Side-chain substitutions in a minibinder against a Sinomicrobium Hpt domain-containing protein

The site on this Hpt domain-containing protein from Sinomicrobium poses a problem of mixed chemistry. Its helices expose leucine, valine and phenylalanine among charged and polar side chains, so a binder has to cover a greasy surface without stranding the groups that need water or a hydrogen-bond partner. All structures and outcomes here are computed, not measured.

Target sequence: MPYSLEKLEELSDGDRDFITSVVSVFVEETPADMKELEQAVQTGDFDAIYRHAHKIKPNVDLLGMEETTSLIRVLETKAKEHTDISGIKGMYAEVKEQIREVITELKTDFAL

Starting binder, 64 residues: MTKGEQNFDTIIKWLIKQAKAYDLDKPLAILEEMAKDLSKVDFQVLWGVASAVYNGVTAKKAAQ

A model of the two together, with the target as the first chain:
Amino acid sequence: MPYSLEKLEELSDGDRDFITSVVSVFVEETPADMKELEQAVQTGDFDAIYRHAHKIKPNVDLLGMEETTSLIRVLETKAKEHTDISGIKGMYAEVKEQIREVITELKTDFAL
Amino acid sequence: MTKGEQNFDTIIKWLIKQAKAYDLDKPLAILEEMAKDLSKVDFQVLWGVASAVYNGVTAKKAAQ
């Protein structure tokens, strides 16, 4: 499954208004955050890559996106160490695709 | 209110309820400040606080 509502359900005792509101905010706000991260990756600006990856990390974690969270953590660490721009670009491409898939599925599943 | 502010309102009210129920003083203080002006709510800060509430609730449940 590309996402999981398990954390949100535990936090809200399954309250559908809460879950729908969180999903709506994620779908609405995350593309802009990803655009900023993409621009940082394209320019090789390690400090900006770190800041934007750190910002996105809790977003994907709360939606149970375990692989995406792991990729962002590694990407964040490489950026903090100012190393491996080629690896960062590869992991960013995976993160971008996974987030795009989740947004598409969330829009369908929540009629957004 | 805007749709985005309505979503923030819903999220914050529920998180306040959970923070009060489990005596999570630090997240509660942040959430109560956010609730005063929804137009100034920062999405990243809100998600950080939501994670803190989740972790705090989980830790309190495990201690019971």

The binder meets the target mainly through its first and third helices. Each variant makes one substitution in the current lead, initially the starting design, and only improvements are carried forward.

T10G removes a first-helix threonine that rests against the target's Asp17 and Ser21. Checked in silico, it looks like a downgrade. The variant cannot be placed reliably on the target, so there are no new contacts to read. Glycine may both give up the packing and make the helix less stable.

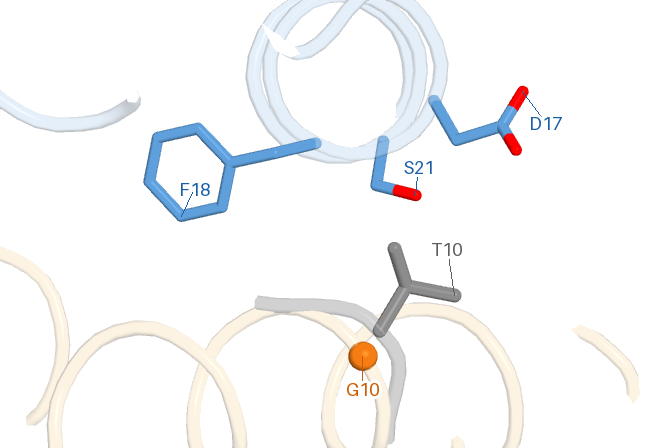
T10G, with the old side chain in gray, the new residue in orange and target residues Asp17, Phe18 and Ser21 in blue. In every panel, a dashed line is a polar contact in that particular model; the text follows the consensus of the predictions, so the two can differ.

W47L replaces a third-helix tryptophan lying against target residues Val22, Phe26, Pro58, Asn59 and Leu62. With leucine present, the binder's hold is predicted to tighten greatly, and this becomes the current lead. Leu47 itself touches only the target's Asn59, while binder Phe43 shifts from Asn59 to Phe26 and binder Gln44 reaches Asp33. The indole, for all its contacts, was probably too bulky to let the helix settle.

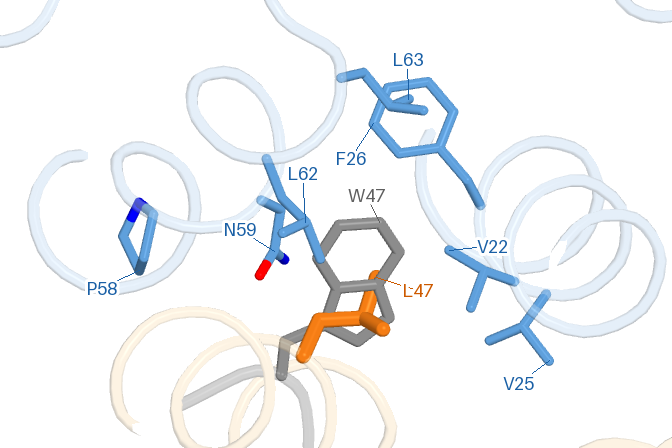
W47L among target residues Val22, Phe26, Pro58, Asn59 and Leu62.

W14Y changes a first-helix tryptophan that covers the target's Ser12, Asp15 and Phe18 and hydrogen-bonds to Asp15. Its predicted binding is judged equivalent to the current lead's, so tryptophan stays. Tyrosine keeps the same neighbours and bonds to the Ser12 backbone instead, apparently an even trade.

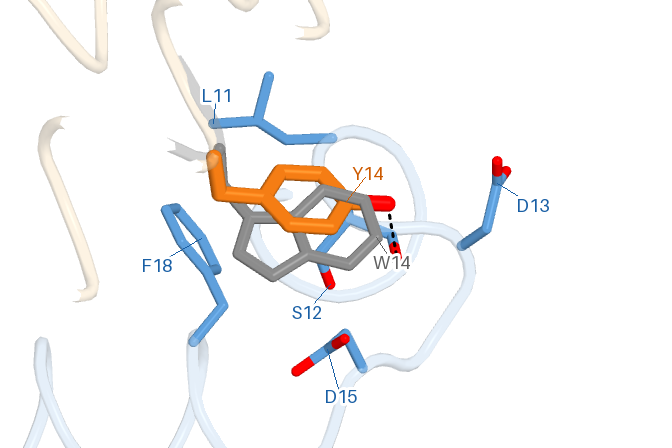
W14Y beside target residues Ser12, Asp15 and Phe18.

V53Y puts a ring in place of a third-helix valine touching the target's Leu11. In silico this is a severe downgrade, and no dependable bound arrangement emerges. Tyrosine may be too large for the space, though there are no contacts to confirm that.

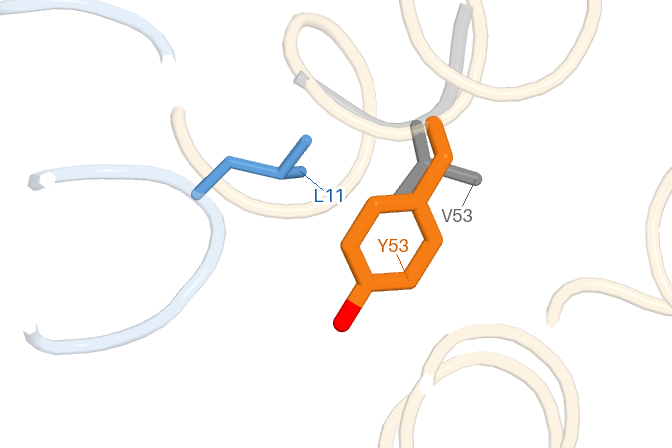
V53Y beside target residue Leu11.

Next door, Y54L replaces a tyrosine that lies along the target's Lys7 and Glu10 and hydrogen-bonds to the glutamate. With this substitution, the hold is expected to loosen sharply. Leucine touches target Glu10 and Leu11 but loses Lys7 and the hydrogen bond, and binder Gln18 no longer presses against Leu11. A flat ring plausibly covers the long lysine and glutamate side chains better than a branched group can.

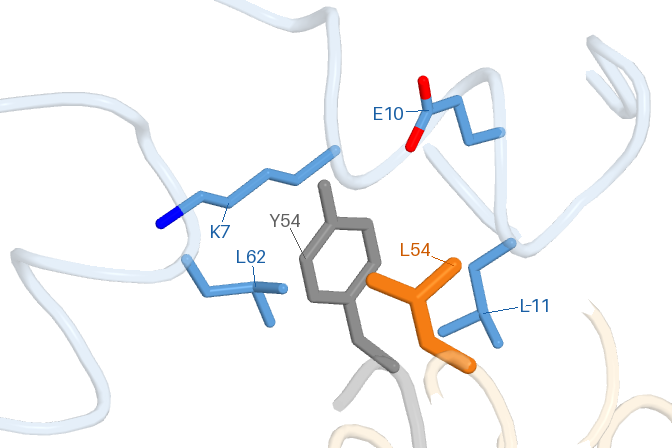
Y54L with target residues Lys7, Glu10 and Leu11.

I11M alters a first-helix isoleucine seated among the target's Phe18, Ser21 and Val22. Against the current lead, its modelled binding is far worse. Methionine reaches the same residues, but elsewhere binder Trp14 changes hydrogen-bond partner, and binder Gln18 and Gln44 lose their packing against Leu11 and Asp33 respectively. The compact, branched isoleucine may fix the binder's seating in a way that flexible methionine cannot.

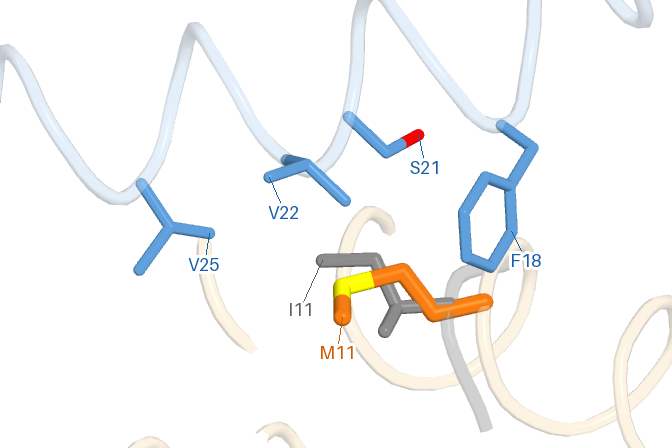
I11M among target residues Phe18, Ser21, Val22 and Val25.

D42F changes an aspartate in the loop before the third helix, which at this stage makes no lasting contact with the target. Computationally it looks like a wash. Phenylalanine finds no steady partner either, and a hydrophobic group presumably earns nothing without a surface to bury against.

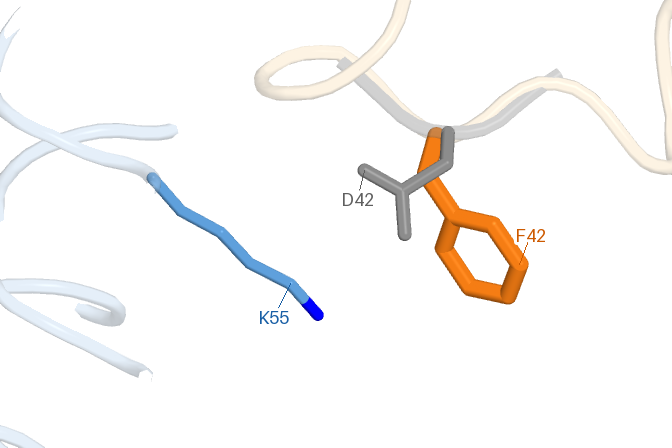
D42F with target residue Lys55.

G4K adds a side chain early in the first helix, where glycine has no consistent target contact. Provided lysine is there, the hold is predicted to tighten, and G4K joins W47L in the current lead. Lys4 lies against the target's Glu29 and forms a salt bridge with it. That pairing is the likely benefit, perhaps helped by lysine's greater preference for a helix.

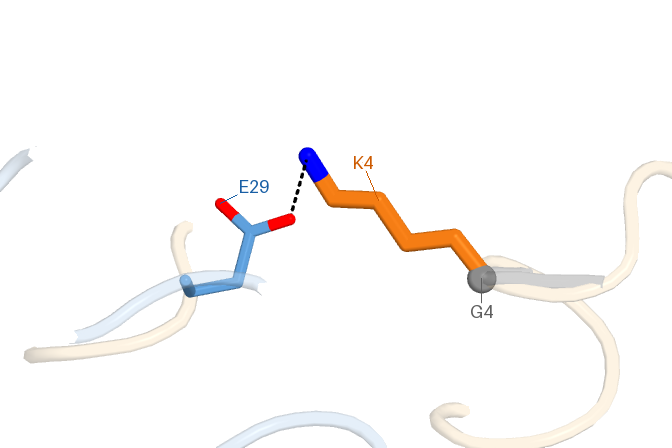
G4K beside target residue Glu29.

W14L returns to the tryptophan over the target's Ser12, Asp15 and Phe18. Its computed binding is judged better, and the substitution is kept. Leucine retains Ser12 and Phe18 while giving up Asp15, and the target's Leu11 now packs against binder Tyr54 instead of Gln18. The hydrogen bond to Asp15 seems dispensable, and an aliphatic group may fit against Phe18 more comfortably than either aromatic does.

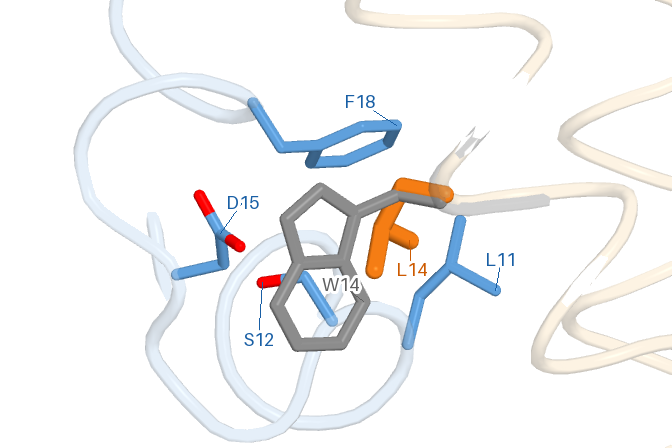
W14L with target residues Leu11, Ser12, Asp15 and Phe18.

F43G strips away a phenylalanine at the start of the third helix, where it contacts the target's Val25, Phe26 and Glu29. Checked in silico, it looks like an upgrade and becomes the current lead. The Gly43 backbone hydrogen-bonds to Glu29. Smaller contacts shift across the interface, and binder Asp42 ends up near the like-charged Glu29. The ring may have been a poor neighbour for that carboxylate, keeping polar groups from reaching it.

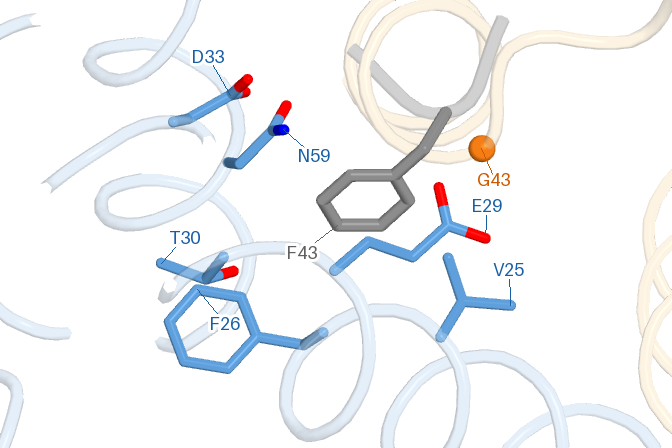
F43G with target residues Val25, Phe26, Glu29 and Asp33.

G43K puts a long, charged side chain on that glycine, whose contact is the backbone bond to target Glu29. With it present, the predicted hold stays about the same, and glycine remains. Lys43 lies along the target's Val25 and Glu29, hydrogen-bonds to Thr30 and Asn59 and forms a salt bridge with Asp33. Binder Gln44, however, loses Glu29 and Thr30, so the neighbours may be competing for one polar patch.

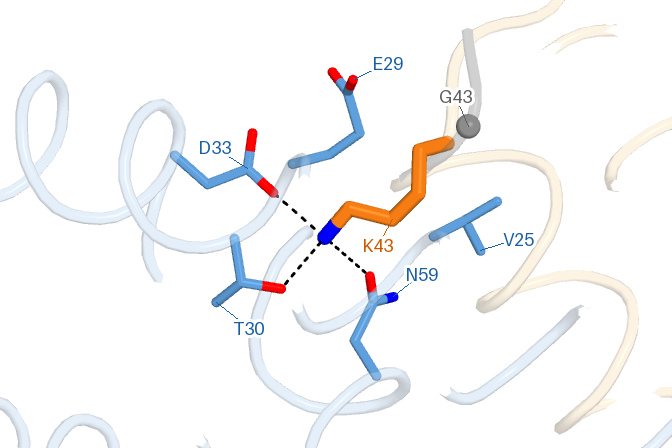
G43K among target residues Val25, Glu29, Thr30, Asp33 and Asn59.

Q44M replaces that third-helix glutamine, which touches the target's Glu29, hydrogen-bonds to Thr30 and Asp33, and bonds through its backbone to Asn59. Modelled binding is judged equivalent. Methionine keeps the backbone bond and covers the same patch plus target Ile56, while binder Gly48 and Ser51 lose their hydrogen bonds to Asn59 and the Pro58 backbone. Added packing seems to offset the lost polar interactions.

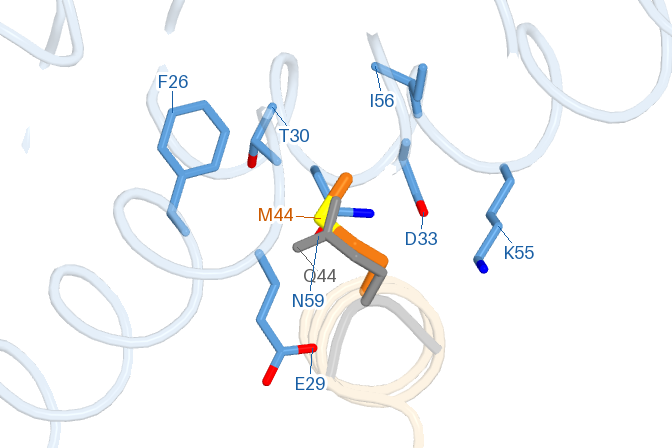
Q44M among target residues Glu29, Thr30, Asp33, Ile56 and Asn59.

D42N neutralizes the loop aspartate, which now sits close to the target's Glu29 and forms a salt bridge with its Lys55. The calculation shows little difference. Asparagine has no persistent partner, and binder Gly43 and Gln44 lose their hydrogen bonds to Glu29 and Thr30. Relief of the repulsion may roughly cancel the lost attractions.

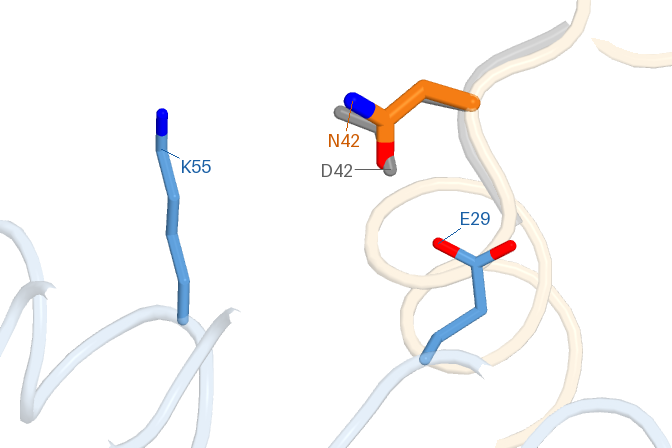
D42N with target residues Glu29 and Lys55.

N7E changes a first-helix asparagine that touches and hydrogen-bonds to the target's Ser21. With glutamate in place, the grip is expected to hold steady. It still touches Ser21 but bonds to target Ser24 instead, and its charge approaches target Glu28. Exchanging one serine for another beside a like charge appears to offer no net gain.

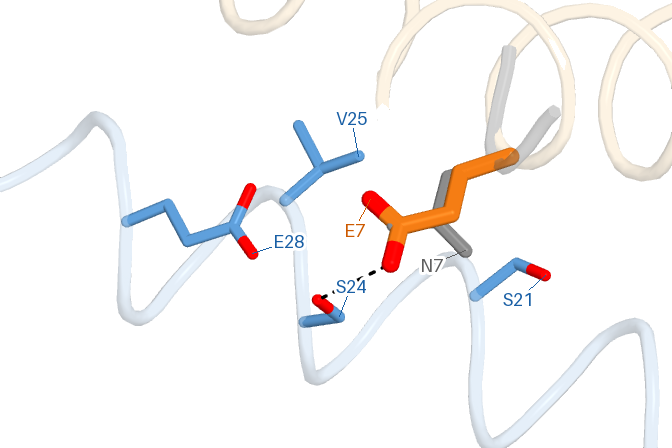
N7E with target residues Ser21, Ser24 and Glu28.

Y54F removes the hydroxyl from the tyrosine that now contacts the target's Lys7, Glu10 and Leu11 and hydrogen-bonds to Glu10. Predicted binding is on a par with the current lead's. Phenylalanine keeps the packing without the bond. Read alongside Y54L, although that was made in an earlier lead, this suggests that the ring matters much more than the hydroxyl.

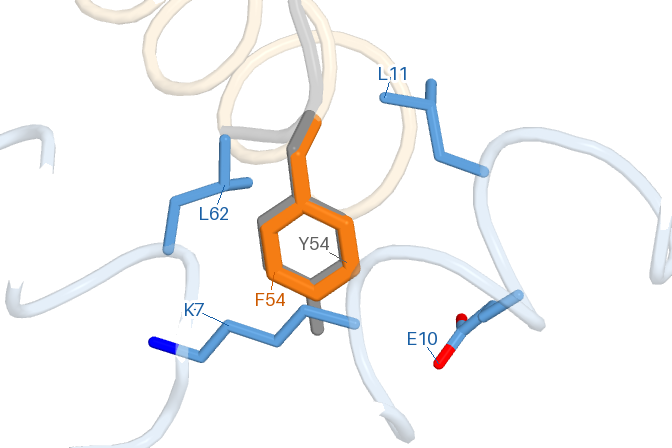
Y54F with target residues Lys7, Glu10 and Leu11.

L47V shortens the third-helix leucine, which by now reaches the target's Val22, Val25, Phe26 and Asn59. In silico it looks like a wash. Valine loses Phe26 and keeps the rest, consistent with a site that accepts either modest aliphatic group more readily than tryptophan.

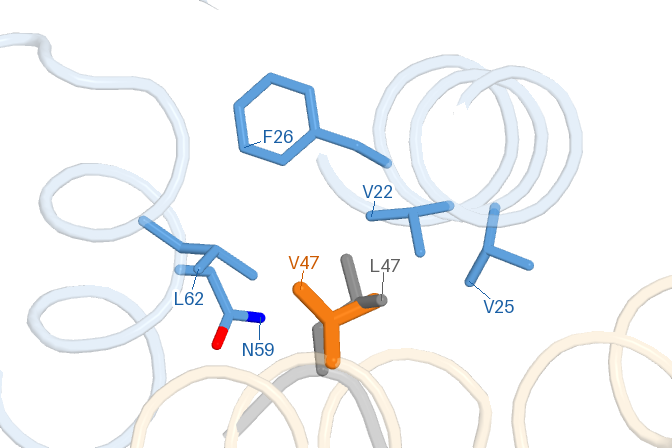
L47V among target residues Val22, Val25, Phe26 and Asn59.

G43S adds a small polar side chain to the glycine whose backbone bonds to target Glu29. With serine present, the predicted hold is essentially unchanged. Ser43 touches Glu29 without that bond, and binder Gln44 trades target Glu29 and Thr30 for Lys55. Since glycine, lysine and serine fare alike, the earlier gain probably came from removing phenylalanine and owed little to glycine itself.

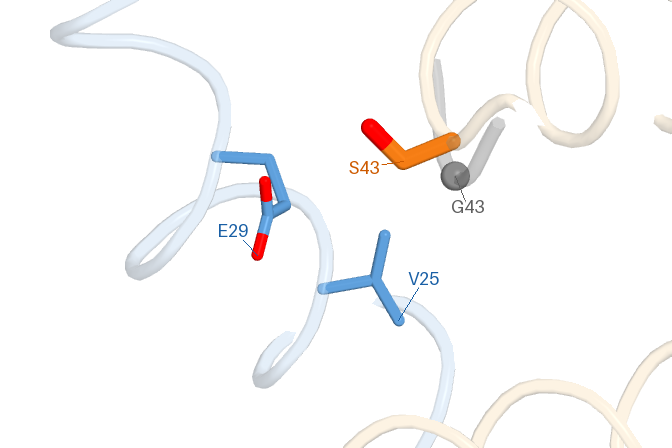
G43S beside target residues Val25 and Glu29.

The best design of the series is G4K/W14L/F43G/W47L. Its interface is modelled with confidence, and its predicted binding is far better than the starting design's.

Final sequence: MTKKEQNFDTIIKLLIKQAKAYDLDKPLAILEEMAKDLSKVDGQVLLGVASAVYNGVTAKKAAQ

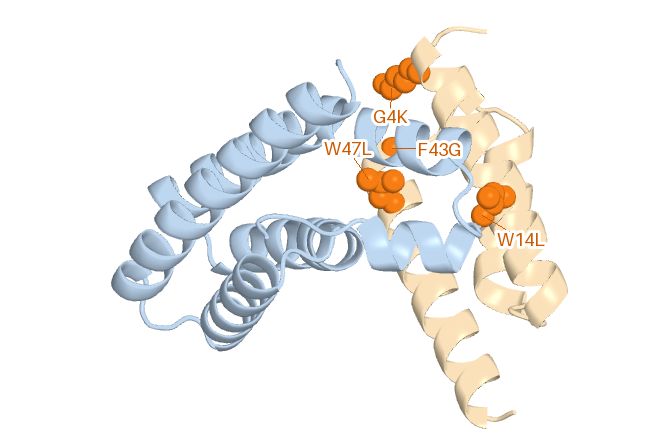
The whole final complex, with the target in pale blue, the binder in pale orange and the side chains that differ from the start as orange spheres.

The predictions favor a binder that covers this target's hydrophobic surface with moderately sized aliphatic side chains. Binder Ile11, Leu14 and Leu15 gather around the target's Phe18, and leucine or valine at position 47 covers its Val22 and Val25. An aromatic ring at binder position 54, either tyrosine or phenylalanine, suits the target's Lys7, Glu10 and Leu11. Binder Phe8, Leu15 and Gln18 contact the target but are never varied, so their preferences remain open.

At the acidic patch around the target's Glu29 and Asp33, the predictions favor lysine at binder position 4 and glycine, serine or lysine at 43. Positions 7, 42 and 44 tolerate the alternatives tried, and new polar contacts bring little when they displace existing ones. The choices to avoid in the binder are tryptophan at 47, aromatics at 14, phenylalanine at 43, tyrosine in place of Val53, glycine in place of Thr10, methionine at 11 and leucine at 54.